Q: The target is a polymerase beta nucleotidyltransferase domain-containing protein from Bacillales, possibly just one domain of it: MEENRERILMALKGIITDTLHDTDAKVYLFGSWAREEEKQSSDIDIAVESNSRISSSKWFELHDIIEESTIPYRVDIVNLEHASSALIKNVKKEGILWSGFGND

The starting binder is a nanobody, numbered sequentially along its chain: QVQLQESGGGLVQAGESLRLSCAASGGSLSLYDLGWFRQAPGKEREFVASIDLSSGKTYAMDFVKGRFTISRDNSKNTLYLQMNSLKPEDTAVYYCAAIYVVSKSSGNPRRLYWGQGTQVTVSS

Here is the predicted structure of the unmutated complex.
């Protein structure tokens, strides 16, 4: 499970960073997977924060690649632009930054 | 949860036009980024075109640019794909798709929703 966990997260990170590489998006892993508390039924929670708007074609590309991948878990991608203040605070507190374009 | 149903597919000759519709129920399309995909036999599903929720800006892949036009009518809760100058290579099952863009911060919502598909066949 431990090696499988790391393989899954590395694959997902690769997909997301490659797809969003031409945007100013910051990408965080959060939720149970970030806390190492995930269960068999746990979705992988991803948050995206961007100063500029990410196009619908980019969102569709990202979701399609993940859906067609071998990742055996559902991946929940949250756009922080419209997220509640509670969710944003939680992502900033416990989230693991995977990708930040530009100066980190 | 939104449910999507495509219609308007059929058999047409190369060079002709066809308009696909995607009617939504159980939710308002005004809350989603919307798109069309297609899948030909033995091939992977591929993105065709999309329309942004907020800006209304449209995107289309190069292989359909200038021939296909995506649009939405929120009063009819319906997404459209106008397909002109059809080619045999456009033969596929066409799917409408929706991504919910507003997060509620809780639960485990599905973000990507698919229609059932409608067959388009273009004969030479």
């Amino acid at each position: 499970m431990e090696e499988n966990r790391e393989r899954i997260l590395m694959a997902l990170k690769g997909i997301i960073t490659d797809t969003l590489h031409d945007t100013d998006a910051k990408v965080y892993l959060f939720g149970s997977w970030a806390r190492e508390e995930e269960k068999q039924s746990s979705d992988i929670d991803i948050a995206v924060e961007s100063n500029s708007r990410i196009s619908s074609s980019k969102w569709f590309e990202l979701h399609d690649i993940i859906e067609e991948s071998t990742i055996p878990y559902r991946v929940d991608i949250v756009n922080l632009e419209h997220a509640s203040s509670a969710l944003i605070k939680n992502v900033k507190k416990e989230g693991i930054l995977w990708s930040g374009f530009g100066n980190d | 949860q939104v449910q999507l149903q495509e219609s308007g597919g059929g058999l047409v000759q190369a060079g002709e036009s066809l308009r696909l519709s995607c009617a939504a129920s159980g939710g308002s399309l005004s809350l989603y980024d919307l798109g069309w995909f297609r899948q030909a036999p033995g091939k992977e599903r591929e993105f065709v075109a999309s329309i942004d929720l907020s800006s209304g800006k449209t995107y289309a892949m190069d292989f359909v640019k200038g021939r296909f036009t995506i649009s939405r009518d929120n009063s009819k809760n319906t997404l459209y794909l106008q397909m002109n100058s059809l080619k045999p290579e456009d033969t596929a099952v066409y799917y409408c798709a929706a991504i919910y863009v507003v997060s509620k911060s809780s639960g485990n919502p599905r973000r990507l929703y698919w229609g059932q598909g409608t067959q388009v066949t273009v004969s030479s």

Where do they meet?

A: Mainly at a target helix carrying Ser56, Ser57, Trp59, Phe60, His63, Asp64 and Glu67. The binder's Phe37, Phe47, Ser50, Ala97, Ile99 and Leu112 gather around Phe60. Its Ser50 and Asp52 hydrogen-bond to Ser56, its Arg45 pairs with Asp64 and Glu67, and its CDR3 reaches Asp76 on a target strand. All structures and outcomes here are computed, with no affinity measurements behind them.

Q: What does P109R do in CDR3?

A: It is predicted to diminish binding sharply. The binder's Pro109 only grazes the target's Asp76, and with arginine no reliable pose emerges. Although arginine could pair with aspartate, its bulk or the loss of proline's rigidity may upset the loop.

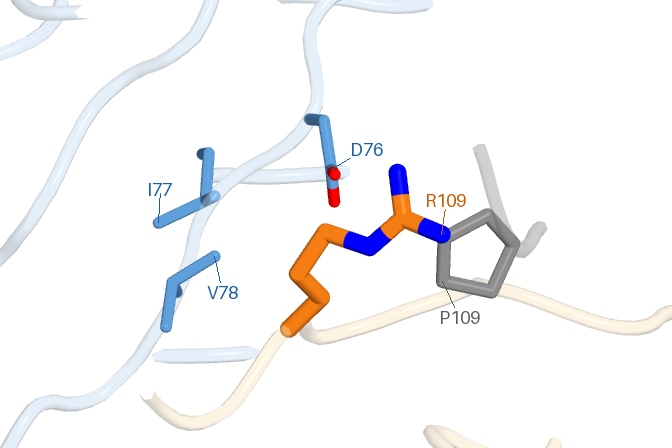
P109R overlaid on the earlier pose near target Asp76, Ile77 and Val78, with the old side chain gray, the new one orange and target residues blue. Here and below, any dashes link polar atoms that lie close in one sampled model; some don't hold up in repeat predictions, and the text doesn't count them.

Q: How about S103P, N108L and R110Q, all in CDR3?

A: This variant ranks higher and becomes the working design. The binder's Arg110 sat near the target's like-charged Arg74; Gln110 instead rests on Trp59 and forms a backbone-to-backbone hydrogen bond with Ile77. Binder Pro109 settles against Asp76, though Arg111 now approaches Arg74. Pro103, like the serine, makes little contact, and Leu108 gives up asparagine's contact with target Asp43. Gln110 is a plausible contributor, but the edits cannot be separated.

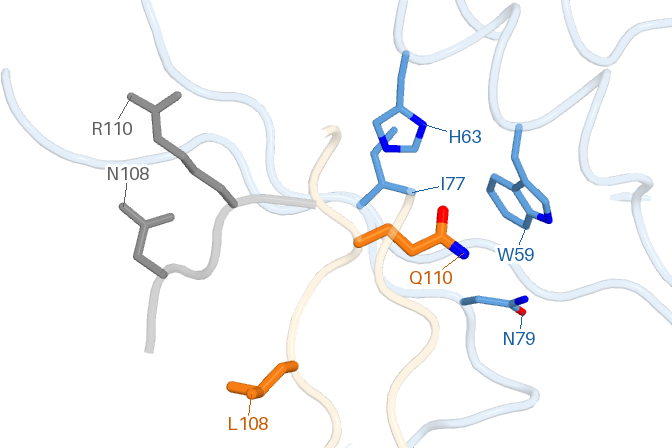
R110Q and N108L, with the old binder overlaid on the new pose, near target Trp59, His63 and Ile77.

Q: And V101E in the same loop?

A: It is expected to enhance affinity and is carried forward. Valine simply lay against the target's His82. Glutamate keeps that contact and adds hydrogen bonds to His82 and Asn79, so a hydrogen-bond acceptor seems to suit this polar patch. The binder's Ser54 also gains a hydrogen bond to target Arg53.

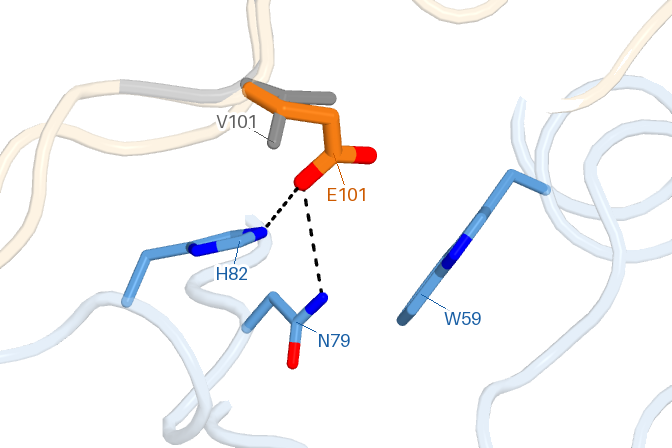
V101E beside target Trp59, Asn79 and His82.

Q: What follows from E101N with R111D, both in CDR3?

A: The pair is computed to be strongly unfavorable, with no dependable pose. The binder's Glu101 bonded to Asn79 and His82, which the shorter asparagine may not reach. Its Arg111 formed a salt bridge with the target's Asp76, where aspartate would face another negative charge. Either edit could be responsible.

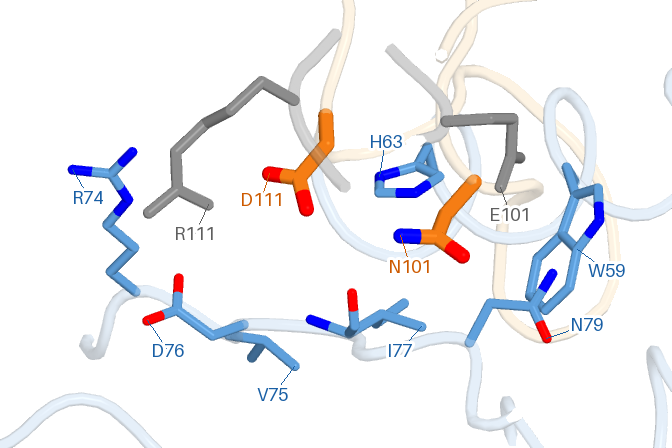
E101N and R111D overlaid on the earlier pose near target Arg74, Asp76 and Asn79.

Q: Suppose D52L in CDR2 comes with S105H and P109R in CDR3?

A: That variant ranks far lower and has no convincing placement. Leucine cannot make the side-chain hydrogen bonds of the binder's Asp52 to target Ser56, while Ser105 only brushed His82. P109R was already damaging alone, so little can be concluded about the other two.

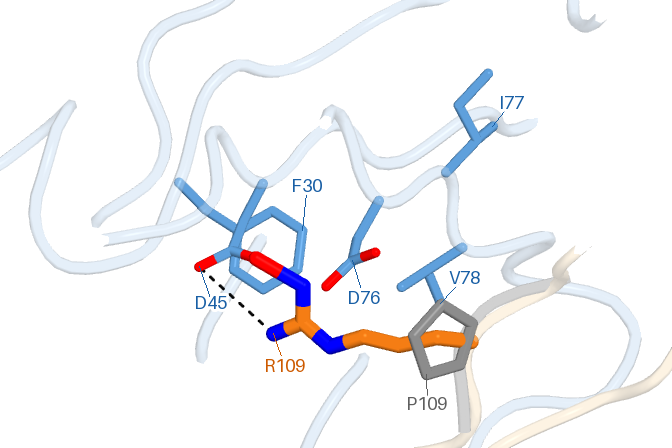
P109R near target Asp76, Ile77 and Val78.

Q: What about S50N and D52E in CDR2, plus G107S in CDR3?

A: The result is expected to be a weaker binder. Asn50 still touches the target's Phe60 but loses serine's hydrogen bonds to Ser56 and the Ser57 backbone. Glu52 keeps one of aspartate's bonds to Ser56 and gains a salt bridge with Arg53. Ser107 bonds to Ser84 and leans on Leu87, where glycine hardly made contact. These gains apparently fail to offset the losses, which include binder Glu101's bond to His82.

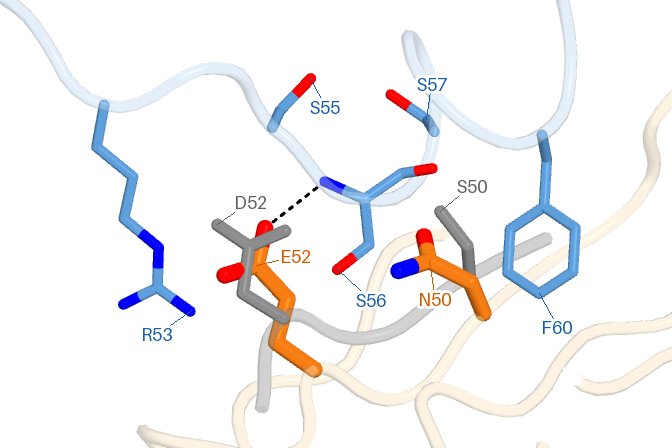
S50N and D52E beside target Arg53, Ser56, Ser57 and Phe60.

Q: How do S54N in CDR2 and L112Q in CDR3 fare?

A: They are predicted to diminish binding greatly. The pose shifts, and binder residue 54 trades its hydrogen bond with target Arg53 for one with His82. Leu112 lay against Phe60, whereas glutamine only skims Phe60, His63 and Asp64. A polar amide is probably a poor cover for that aromatic ring, though the edit is not isolated.

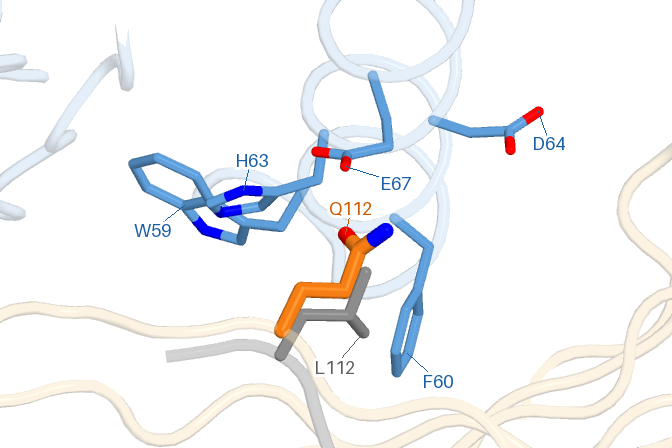
L112Q near target Phe60, His63 and Asp64.

Q: And S50R in CDR2 with L108G in CDR3?

A: Together they rank much lower, and no trustworthy pose is found. The binder's small Ser50 fits against Ser56, Ser57 and Phe60, where arginine likely lacks room. Leu108 had only slight contact with target Val78, but glycine could loosen the loop.

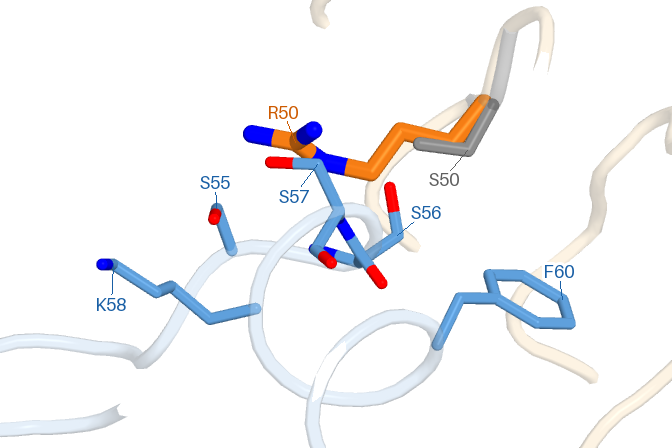
S50R overlaid on the earlier pose near target Ser56, Ser57 and Phe60.

Q: What happens with S50L and Y59N in CDR2, and L112R in CDR3?

A: A much weaker binder is expected, without a settled pose. Leucine removes the hydroxyl of the binder's Ser50, asparagine replaces the Tyr59 ring that lay on target Ser55 and Ser57, and arginine brings charge to where Leu112 met Phe60. Any of these might disrupt the fit to the helix.

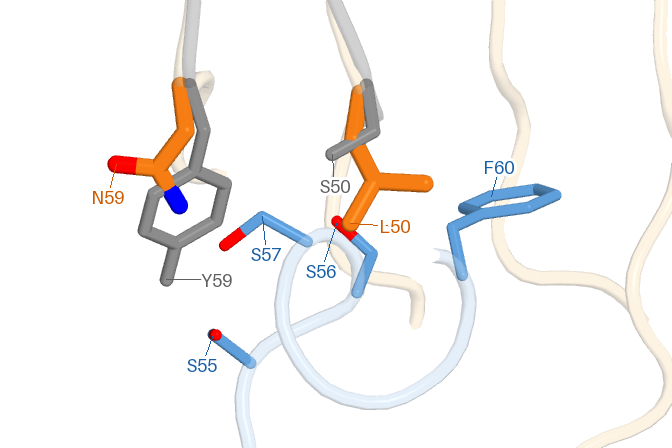
S50L and Y59N overlaid on the earlier pose near target Ser55, Ser56, Ser57 and Phe60.

Q: How about S50N and Y59H in CDR2, with R111D in CDR3?

A: This set is computed to be highly unfavorable and yields no reliable complex. S50N appeared earlier in a variant with a milder loss. Here the binder also has a smaller ring to offer target Ser55 and Ser57, and gives up its salt bridge to Asp76, which may explain the steeper fall.

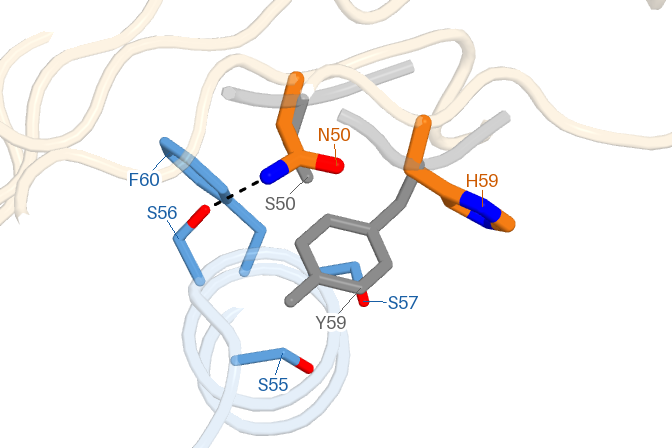
S50N and Y59H beside target Ser55, Ser56, Ser57 and Phe60.

Q: What of A97L, P109L and Q110Y in CDR3?

A: They are expected to reduce affinity severely, and the pose becomes uncertain. In the working design, Ala97 sits against the target's Phe60 and Pro109 against Asp76, while Gln110 touches Trp59 and hydrogen-bonds to His63 and Ile77. All three replacements are larger, so crowding is a reasonable guess.

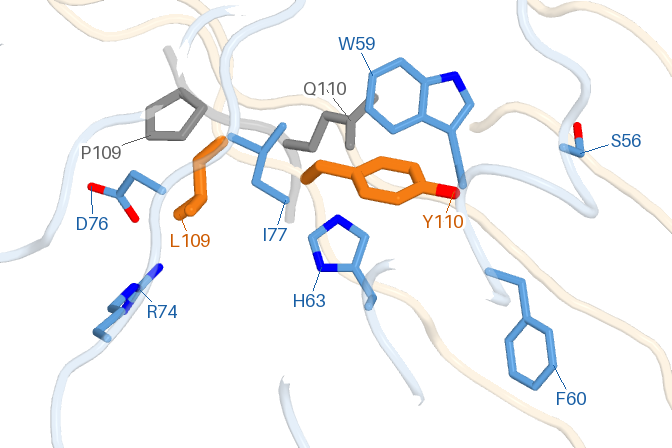
Q110Y and P109L near target Trp59, His63, Asp76 and Ile77.

Q: And L34I and G35W in CDR1, together with D52L in CDR2?

A: The variant ranks far below the working design, with no credible pose. The binder's Leu34 and Gly35 lie at the fringe of target Phe60, where tryptophan may be too large to fit. Asp52's hydrogen bonding to Ser56 is also at stake, so the cause is ambiguous.

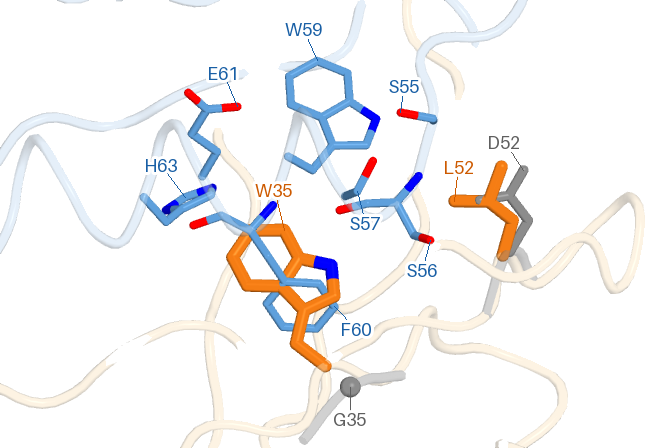
D52L and G35W overlaid on the earlier pose near target Ser56, Trp59 and Phe60.

Q: What comes of G35R in CDR1 with A98G and G107T in CDR3?

A: The combination is predicted to diminish binding heavily and leaves the placement unresolved. The binder's Gly35 and Ala98 only graze Phe60, as Gly107 does Val78 and Leu87, so lost contacts explain little. Arginine may crowd the space beside Phe60, or the loop may change shape.

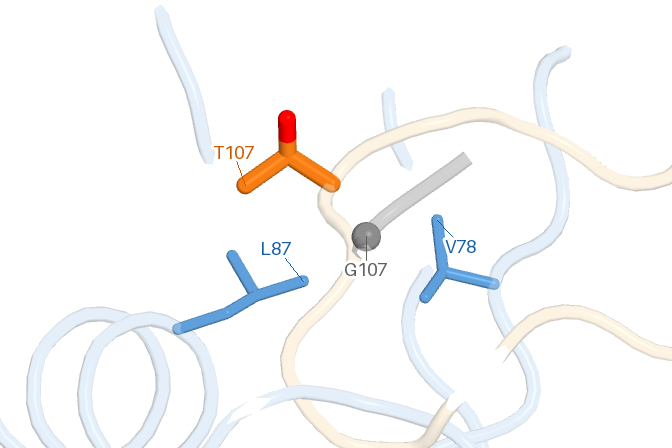
G107T overlaid on the earlier pose near target Val78 and Leu87.

Q: What about Y59H in CDR2 with E101R in CDR3?

A: These are computed to be very unfavorable. The binder's His59 keeps tyrosine's contact with target Ser57 but not Ser55. Arg101 loses glutamate's bonds to Asn79 and His82 and lands near the target's Arg53, positive against positive. Binder Gln110's bond to His63 goes too. The charge reversal looks the likelier cause, though it is not tested alone.

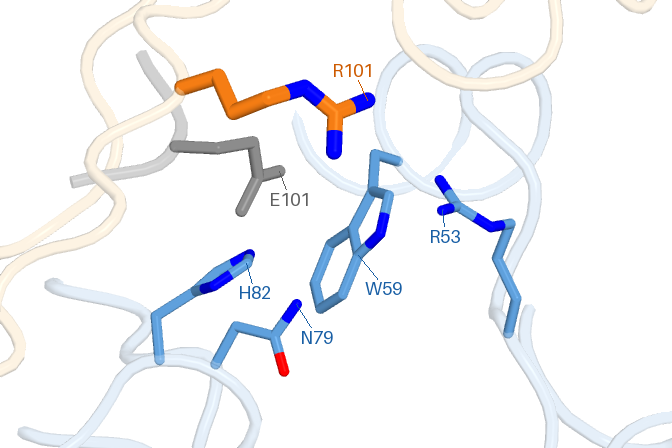
E101R near target Arg53, Asn79 and His82.

Q: How does Q110L in CDR3 compare?

A: It ranks lower. Leucine keeps the contact with target Trp59 and the backbone bond to Ile77, but only rests against His63, where glutamine made a hydrogen bond. Binder Ile99 also loses touch with His63. Even with new salt bridges from binder Lys104 to Asp43 and Asp76, the variant falls behind, suggesting that the polar amide matters.

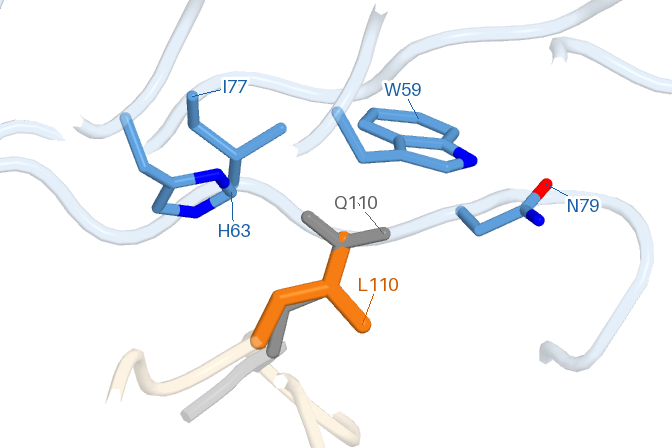
Q110L beside target Trp59, His63 and Ile77.

Q: And G107R in that loop?

A: Predicted binding is essentially unchanged, and the working design keeps glycine. Arginine lies on the target's Leu87, which glycine scarcely reached, but finds no charged partner. This position seems to have room for a long side chain without rewarding it.

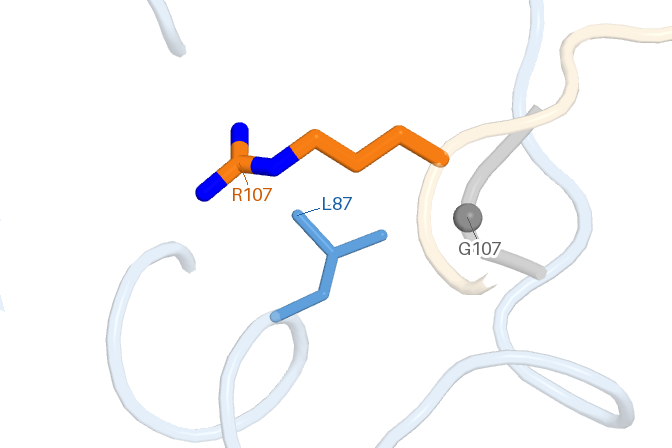
G107R beside target Leu87.

Q: What does D33R do in CDR1?

A: It is expected to reduce affinity drastically, and no firm pose remains. The binder's Asp33 rested on target Ser56. That contact does not explain so large a loss, though a positive charge may be unwelcome near Trp59 and Phe60.

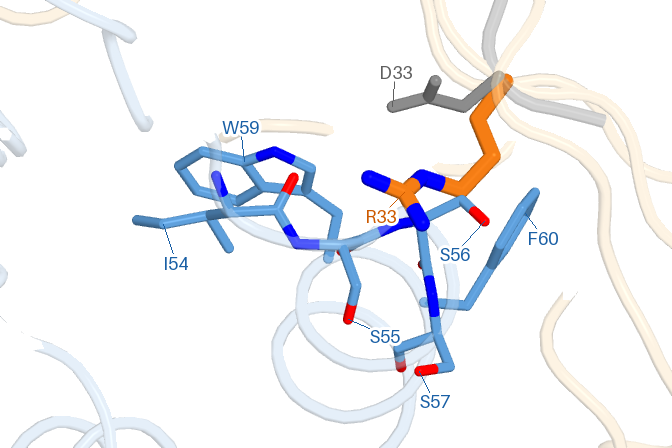
D33R overlaid on the earlier pose near target Ser56, Trp59 and Phe60.

Q: How about D33F in CDR1 with P109A in CDR3?

A: The pair is predicted to boost binding, and both edits are kept. The binder's Phe33 extends aspartate's contact with Ser56 to Trp59 and Phe60, while Ala109 touches Asp76 as proline did. Binder Asp52 trades its Ser56 hydrogen bonds for a salt bridge with Arg53, Tyr32 meets His82, and Lys104 pairs with Asp43. Aromatic packing is a likely source of the gain, although D33F is not isolated.

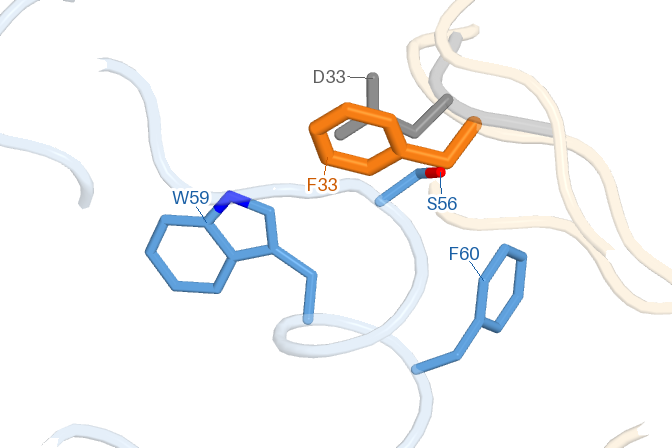
D33F beside target Ser56, Trp59 and Phe60.

Q: Which design is best overall?

A: The one carrying D33F, V101E, S103P, N108L, P109A and R110Q. It ranks far higher than the start, and its interface is predicted with confidence.

Its sequence is: QVQLQESGGGLVQAGESLRLSCAASGGSLSLYFLGWFRQAPGKEREFVASIDLSSGKTYAMDFVKGRFTISRDNSKNTLYLQMNSLKPEDTAVYYCAAIYEVPKSSGLAQRLYWGQGTQVTVSS

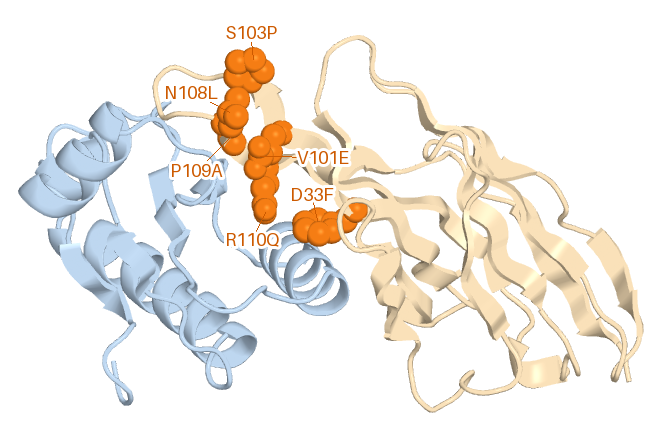
The final complex, with the target pale blue, the binder pale orange and side chains that differ from the start as orange spheres.

Q: What does this target want from a binder?

A: The predictions favor a nonpolar cover for the target's Trp59 and Phe60, supplied by binder Phe33, Phe37, Phe47, Ala97, Ile99 and Leu112. Around it they favor matched polar groups: a small hydroxyl at binder position 50 for Ser56 and Ser57, an acid at 101 for His82, and glutamine at 110 for His63, with its backbone bonded to Ile77. Salt bridges line the rim, from binder Arg45 to Asp64, Glu67 and Glu68, Asp52 to Arg53, Lys104 to Asp43 and Asp76, and Arg111 to Asp76.

The clearest things to avoid are arginine at binder position 33 or 109 and leucine at 110. On weaker evidence from combined edits, the predictions also disfavor larger side chains at 35, 50 and 97, leucine at 52, smaller residues at 59, charge reversal at 101 or 111, and a polar or charged residue at 112.